Student: What is the target?

Tutor: It is uL23, a protein of the large ribosomal subunit, from Candidatus Micrarchaeota. The site combines its N-terminal stretch, a helix near the middle of the sequence and its C-terminal end.

Student: The target sequence is: MSILMYPIGTEKAITEISKDNMITYVVDLDSTKYEIKKEFEKQFNVKVDKVRVINTPKNKKHAFIKLKKEFNASDVAMKLKLV

The starting binder, a nanobody, is: QVQLVESGGGLVQPGGSLRLSCAASGSIGTLVMSGWYRQAPGKQRELVAHIFSDGSTIYADSVKGRFTISRDNAKNTVYLQMNSLKPEDTAVYYCNELRRYRSPDGGGSYVFYNSWGQGTQVTVSS

Predicted complex (target, then binder):
Amino acid sequence: MSILMYPIGTEKAITEISKDNMITYVVDLDSTKYEIKKEFEKQFNVKVDKVRVINTPKNKKHAFIKLKKEFNASDVAMKLKLV
Amino acid sequence: QVQLVESGGGLVQPGGSLRLSCAASGSIGTLVMSGWYRQAPGKQRELVAHIFSDGSTIYADSVKGRFTISRDNAKNTVYLQMNSLKPEDTAVYYCNELRRYRSPDGGGSYVFYNSWGQGTQVTVSS
């Protein structure tokens, strides 16, 4: 129902916040990169540079959401209680 | 996990006001954010407002200046004050919360849980 389900807080995902300006999210299986970008931009008032997605063997879709350089993924991570 | 129960919906005339409530009960965990979404017949569910645990808020453009989201932490309840209601605001309103919990499989890790209420109908009509 919702495109954005919950963030991923593994050690790797947290490292990527500062290194790659990126938040990792579990998203709806039927969502597209464009839909993920637009929904994330609305929920956090940011602009997204790029979205990559993978489907996992456990029937989940993970999105790797890189923000434009004008926006700091660390600020989003603090709001999400990732850090 | 939490159960979310919305209340306060109903029928109101254009220009009127309603206040929605969403009470959380059960295993509370750590609140990350609360929000309201709405879904009109035949449309996709859309964000209305979010309030984060730090108190900051985000509103959809269509409701800015008319709706106010707020939270009473002591009651674990989030509110949506809806003023100057229009027929276009007619929808089922859903409460949504993201909460963080300690992992049940041990260690110091956390899991996140996205919870939804059952919805409350708001109808704005003469």
């Amino acid at each position: 129902m919702s495109i954005l389900m919950y963030p991923i807080g593994t050690e790797k995902a947290i490292t990527e916040i500062s290194k790659d300006n990126m938040i990792t999210y579990v998203v709806d299986l039927d969502s597209t990169k464009y839909e993920i970008k637009k929904e994330f931009e609305k929920q956090f008032n940011v602009k997204v540079d790029k979205v990559r997605v993978i489907n996992t063997p456990k029937n989940k879709k993970h999105a790797f959401i890189k923000l434009k350089k004008e926006f700091n993924a660390s600020d989003v991570a603090m709001k999400l209680k990732l850090v | 996990q939490v159960q979310l129960v919305e209340s306060g919906g109903g029928l109101v005339q254009p220009g009127g006001s309603l206040r929605l409530s969403c009470a959380a009960s059960g295993s509370i965990g750590t609140l990350v954010m609360s929000g309201w979404y709405r879904q009109a017949p035949g449309k996709q569910r859309e964000l209305v407002a979010h309030i984060f645990s730090d108190g900051s808020t985000i509103y959809a453009d269509s409701v800015k200046g008319r709706f106010t989201i707020s939270r009473d932490n002591a009651k674990n309840t989030v509110y949506l004050q809806m003023n100057s209601l229009k027929p276009e605001d007619t929808a089922v309103y859903y409460c949504n919360e993201l909460r963080r919990y300690r992992s049940p499989d041990g260690g110091g890790s956390y899991v996140f849980y996205n919870s939804w209420g059952q919805g409350t109908q708001v109808t704005v009509s003469s």

How should I read the results?

Tutor: Every structure and every effect on binding is a computational judgment, with nothing measured. Each round is compared with the incumbent, the best design so far. Numbering runs sequentially along each chain, with no antibody scheme.

Student: Is L98Y an improvement over the starting design?

Tutor: No, it is predicted to be a large step backward. The binder's Leu98, in CDR3, packs against the target's Tyr6 and Pro7. With tyrosine there, no reliable pose emerges. The larger, rigid ring may not fit where leucine does.

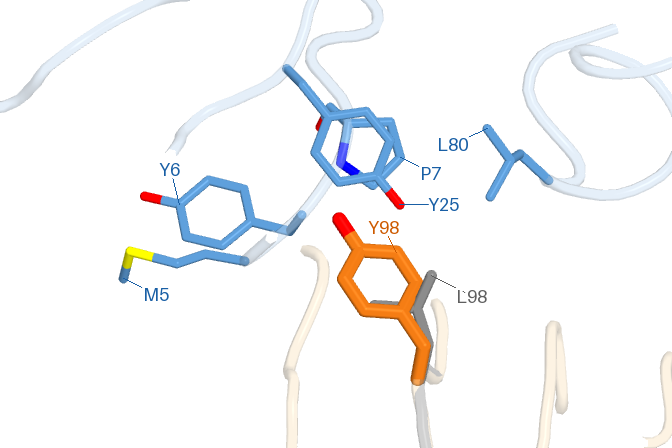
L98Y overlaid on the earlier pose near target Tyr6 and Pro7, with the old side chain gray, the new one orange and target residues blue. These views use one predicted model apiece and draw its polar contacts as dashes; some don't hold up in repeat predictions, and the text doesn't count them.

Student: Is V32G an upgrade?

Tutor: No, a steep predicted downgrade. Val32 in CDR1 rests against the target's Leu80 and Lys81, and the glycine variant cannot be placed with confidence. Glycine removes the nonpolar side chain and may also loosen the loop.

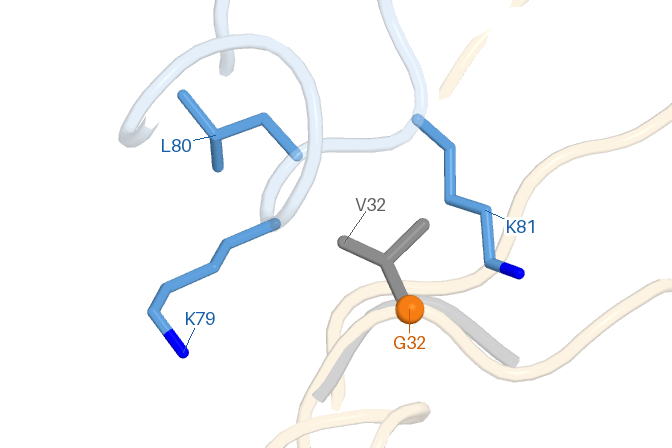
V32G overlaid on the earlier pose near target Leu80 and Lys81.

Student: Would R100P be worth keeping?

Tutor: No, predicted binding declines sharply. Arg100 in CDR3 packs against the target's Lys81 and hydrogen-bonds to its backbone. The proline variant has no dependable pose. Proline cannot donate a hydrogen bond and restricts the backbone, and either could matter.

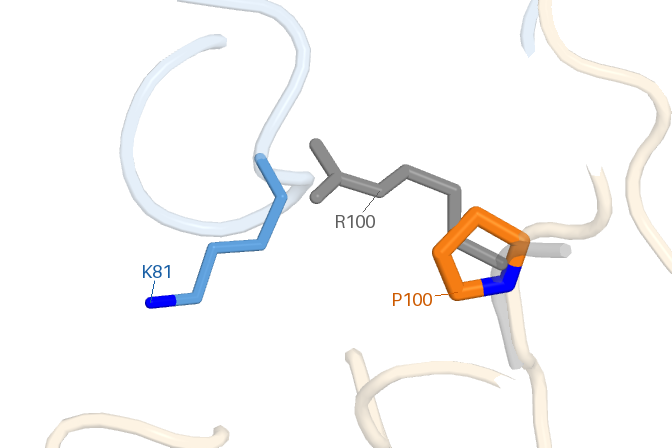
R100P beside target Lys81.

Student: Does L31E damage the interface?

Tutor: Yes, predicted binding suffers badly. Leu31 in CDR1 only grazes the target's Lys81, yet glutamate leaves the pose uncertain. So faint a contact doesn't explain the loss; perhaps leucine supports the loop's shape.

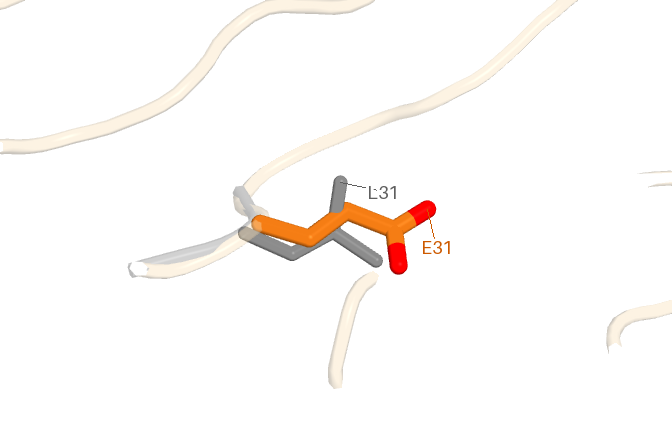
L31E overlaid on the earlier pose, with no target residue close enough to draw.

Student: Does F52H weaken or strengthen the grip?

Tutor: It greatly weakens the predicted grip. Phe52 in CDR2 lies against the target's Phe44 and Lys79, while histidine yields no convincing complex. A smaller, more polar ring probably makes a poorer partner for phenylalanine and the hydrocarbon stem of lysine.

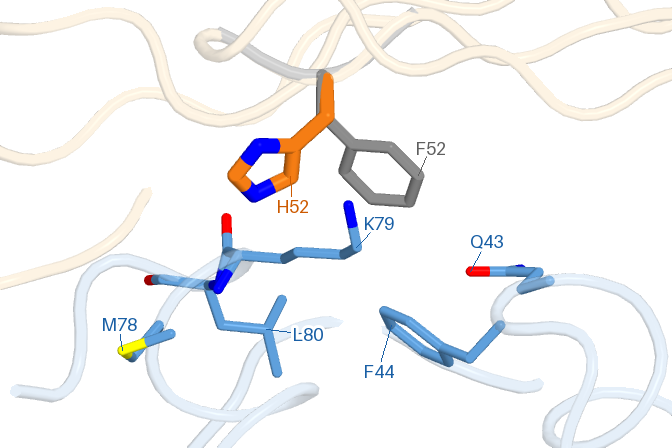
F52H overlaid on the earlier pose near target Phe44 and Lys79.

Student: Does T30W improve on the incumbent?

Tutor: No, it is a predicted step backward. Thr30 in CDR1 packs against the target's Lys81, whereas tryptophan finds no lasting contact. It may be too bulky to take threonine's place.

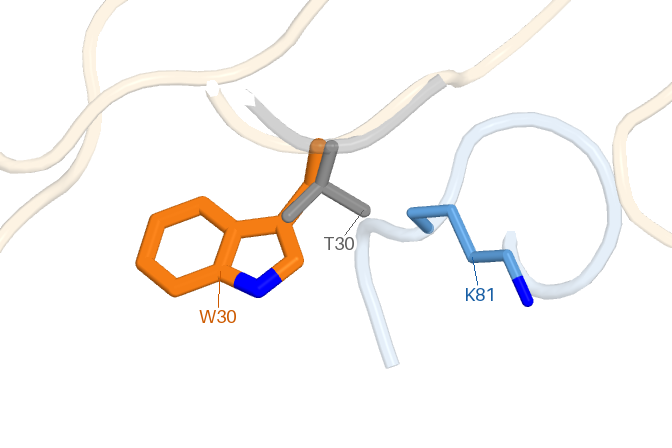
T30W beside target Lys81.

Student: Is R100T an upgrade?

Tutor: No, a predicted downgrade. The binder adopts a different pose, with its Thr100 against the target's Gly9, and arginine's packing and hydrogen bond at Lys81 are gone. Together with the proline result, this suggests that arginine's reach and hydrogen bonding help set the orientation.

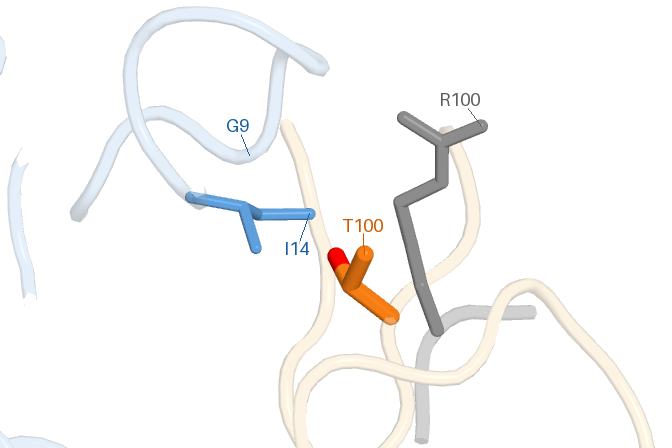
R100T near target Gly9 and Ile14, with the old binder overlaid on the new pose.

Student: Is L98Q worth adopting?

Tutor: No, predicted binding falls a long way. Glutamine still meets the target's Pro7 but loses leucine's packing on Tyr6. It is close to leucine in size but polar, while tyrosine is bulkier, so this spot seems to need both a nonpolar side chain and the right shape.

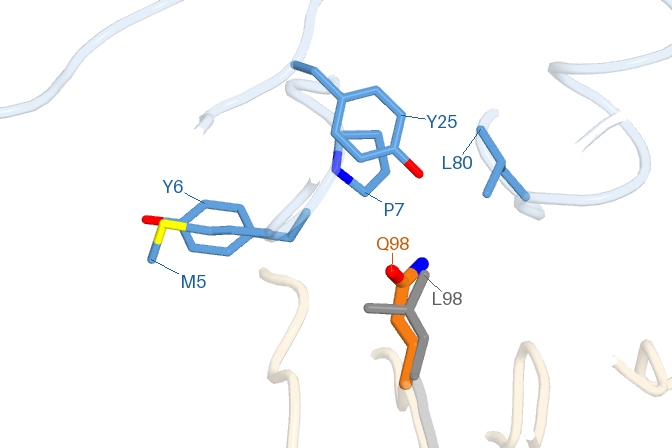
L98Q near target Tyr6 and Pro7.

Student: Does G106S harm the interface?

Tutor: No, it is predicted to benefit binding, and the variant becomes the incumbent. Neither glycine nor serine at this CDR3 position keeps a contact with the target, so contacts don't explain the gain. Serine might reduce the loop's flexibility.

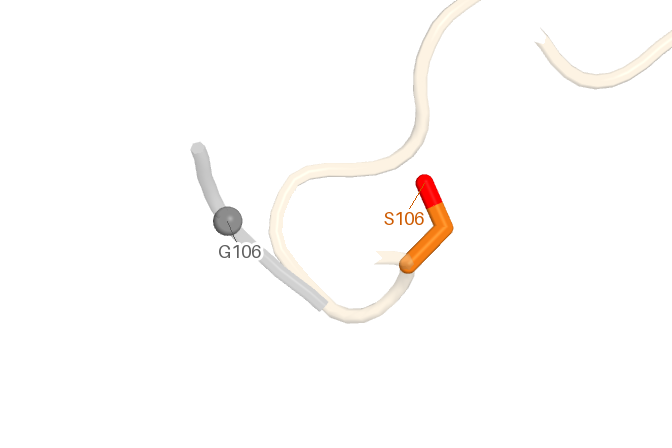
G106S with the old binder overlaid on the new pose and no target residue close enough to draw.

Student: Do Y101G, G107P and S109G together weaken or strengthen the grip?

Tutor: They strengthen the predicted grip, and all three join G106S in the incumbent. All lie in CDR3. Position 101 has no stable target contact before or after. Pro107 now brushes the target's Glu11, where glycine made no regular contact. Ser109 lightly touched the target's Gly9, Thr10 and Glu11, and glycine keeps the touches on Gly9 and Glu11. Elsewhere, the binder's Ile58 stops packing on the target's Phe44.

These contacts hardly account for a gain. The loop may settle into a better shape, but no single swap can take the credit.

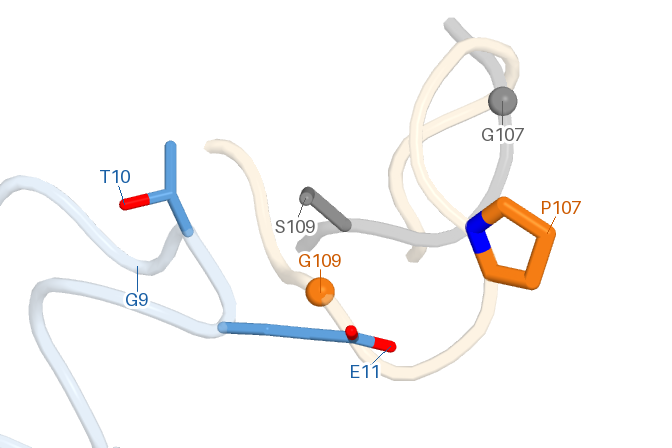
S109G and G107P near target Gly9, Thr10 and Glu11.

Student: Is F112N an improvement?

Tutor: No, a major predicted step backward. Phe112 in CDR3 packs against the target's Tyr6, Pro7 and Leu82, bridging the two ends of that chain. With asparagine, no trustworthy pose remains. A small polar amide probably cannot cover this hydrophobic patch.

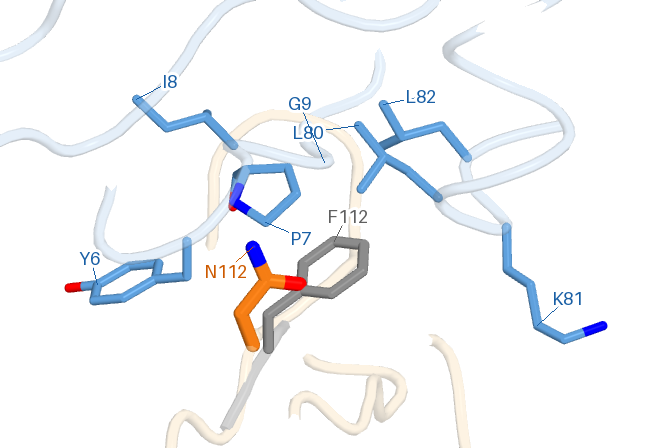
F112N overlaid on the earlier pose near target Tyr6, Pro7 and Leu82.

Student: Is Y110I an upgrade?

Tutor: No, more of a predicted sidegrade, so the incumbent keeps tyrosine. Tyr110 in CDR3 forms a backbone-to-backbone hydrogen bond with the target's Gly9 and packs against Ile14 and Leu82. Isoleucine retains that bond and the Leu82 contact, trading Ile14 for packing on Gly9. The binder's Leu98 also loses its packing on the target's Tyr6. The preserved backbone bond and nonpolar contact may be why the swap is tolerated.

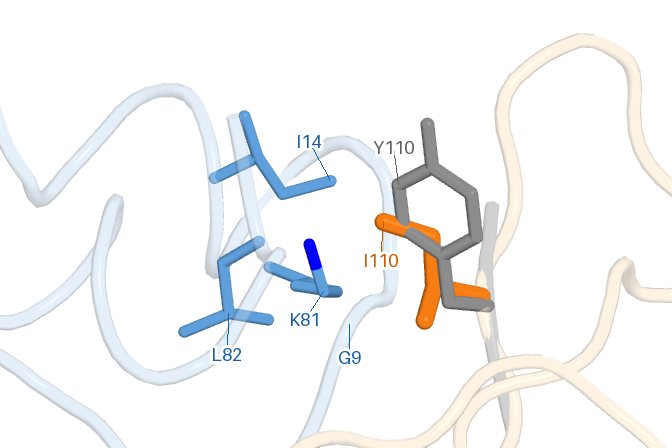
Y110I near target Gly9, Ile14 and Leu82.

Student: Would M33L, D54G and P107R be worth keeping as a set?

Tutor: No, predicted binding drops steeply. In the incumbent, Met33 in CDR1 grazes the target's Tyr25 and Leu80, Asp54 in CDR2 forms a salt bridge with its Lys79, and Pro107 brushes its Glu11. The variant has no reliable pose. Losing the salt bridge is a plausible cause, but this round cannot separate the swaps.

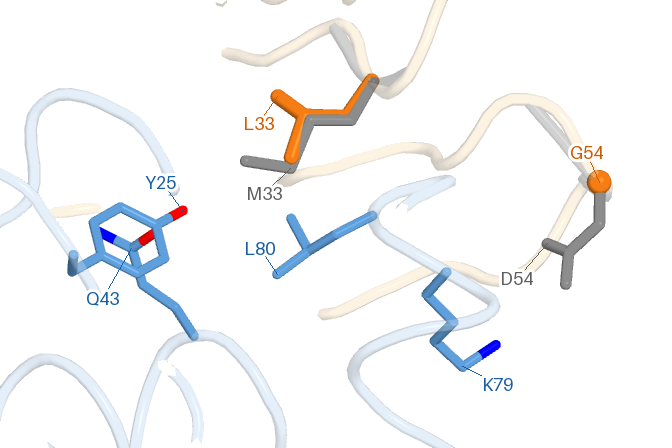
M33L and D54G overlaid on the earlier pose near target Tyr25, Lys79 and Leu80.

Student: Does N114I damage the interface?

Tutor: No, predicted binding benefits, and the swap enters the incumbent. Asn114 in CDR3 hydrogen-bonds to the backbone of the target's Met5 and packs against Tyr6, while isoleucine only skims both. Thinner contacts don't explain a gain. Isoleucine's liking for extended backbone shapes might steady the base of the loop.

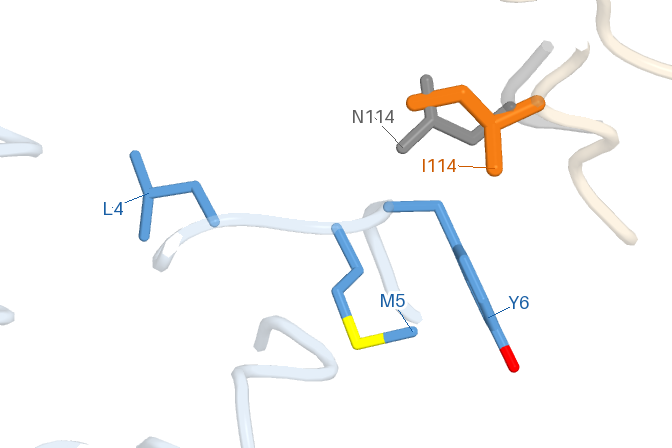
N114I near target Met5 and Tyr6.

Student: Does D54T weaken or strengthen the grip?

Tutor: It severely weakens the predicted grip. Uncharged threonine cannot reproduce the salt bridge from the binder's Asp54 to the target's Lys79, and the pose becomes uncertain. This swap stands alone, so it is more direct evidence that the negative charge matters.

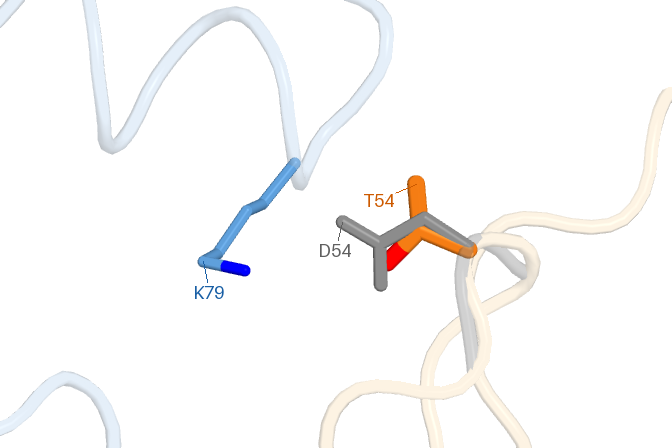
D54T overlaid on the earlier pose beside target Lys79.

Student: Do V32E, D54Y and L98A together improve on the incumbent?

Tutor: No, they are a large predicted step backward, with no credible pose. The binder gives up Val32, which packs on the target's Leu80 and Lys81, Asp54, which pairs with Lys79, and Leu98, which covers Tyr6 and Pro7. Nonpolar becomes charged, charged becomes neutral, and leucine shrinks to alanine. Each position is sensitive in single swaps, but the blame here cannot be divided.

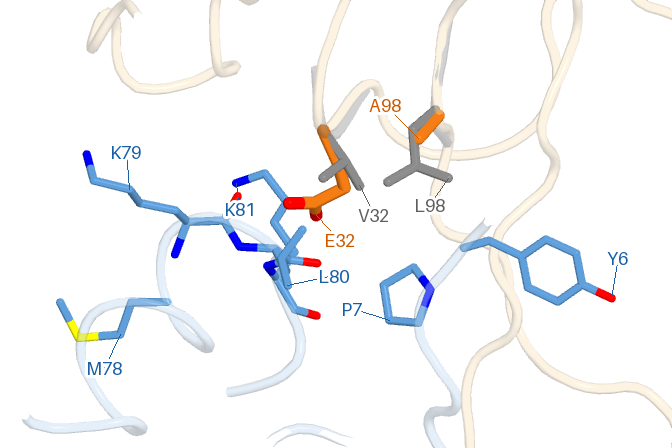
V32E and L98A overlaid on the earlier pose near target Tyr6, Pro7, Leu80 and Lys81.

Student: Which design is best overall?

Tutor: The one carrying Y101G, G106S, G107P, S109G and N114I, all in CDR3. It is predicted to bind far better than the start, with a confidently modelled interface.

Its sequence is: QVQLVESGGGLVQPGGSLRLSCAASGSIGTLVMSGWYRQAPGKQRELVAHIFSDGSTIYADSVKGRFTISRDNAKNTVYLQMNSLKPEDTAVYYCNELRRGRSPDSPGGYVFYISWGQGTQVTVSS

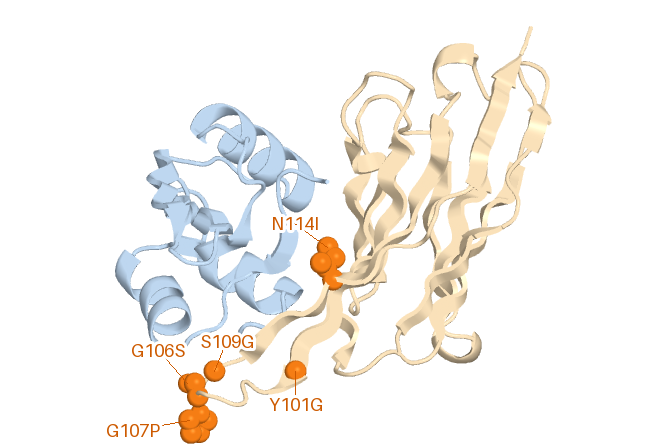
The whole final complex, with the target pale blue, the binder pale orange and side chains that differ from the start as orange spheres.

Student: What does this target want from a binder?

Tutor: The predictions favor nonpolar side chains that fit closely. The binder's Leu98 and Phe112 cover the target's Tyr6 and Pro7, with Phe112 also reaching Leu82. The binder's Val32 meets Leu80 and Lys81, and its Phe52 meets Phe44 and Lys79. They also favor an acidic residue at binder position 54 for the target's Lys79, and arginine at 100 for the backbone of Lys81, with the compact Thr30 packing on that same lysine.

In the final model, binder Gly108 and Tyr110 use their backbones to hydrogen-bond with target Glu11 and Gly9, respectively, and position 110 accepts isoleucine too. The framework's Tyr37 hydrogen-bonds to the target's Gln43, though no round tests it.

The predictions argue against making the nonpolar anchors polar, stripping the side chain at 32, adding bulk at 30 or 98, charging Leu31, or replacing Asp54 or Arg100 with the neutral residues tried. They favor keeping those positions and varying the parts of CDR3 that touch the target lightly or not at all, along with position 114 at the loop's base.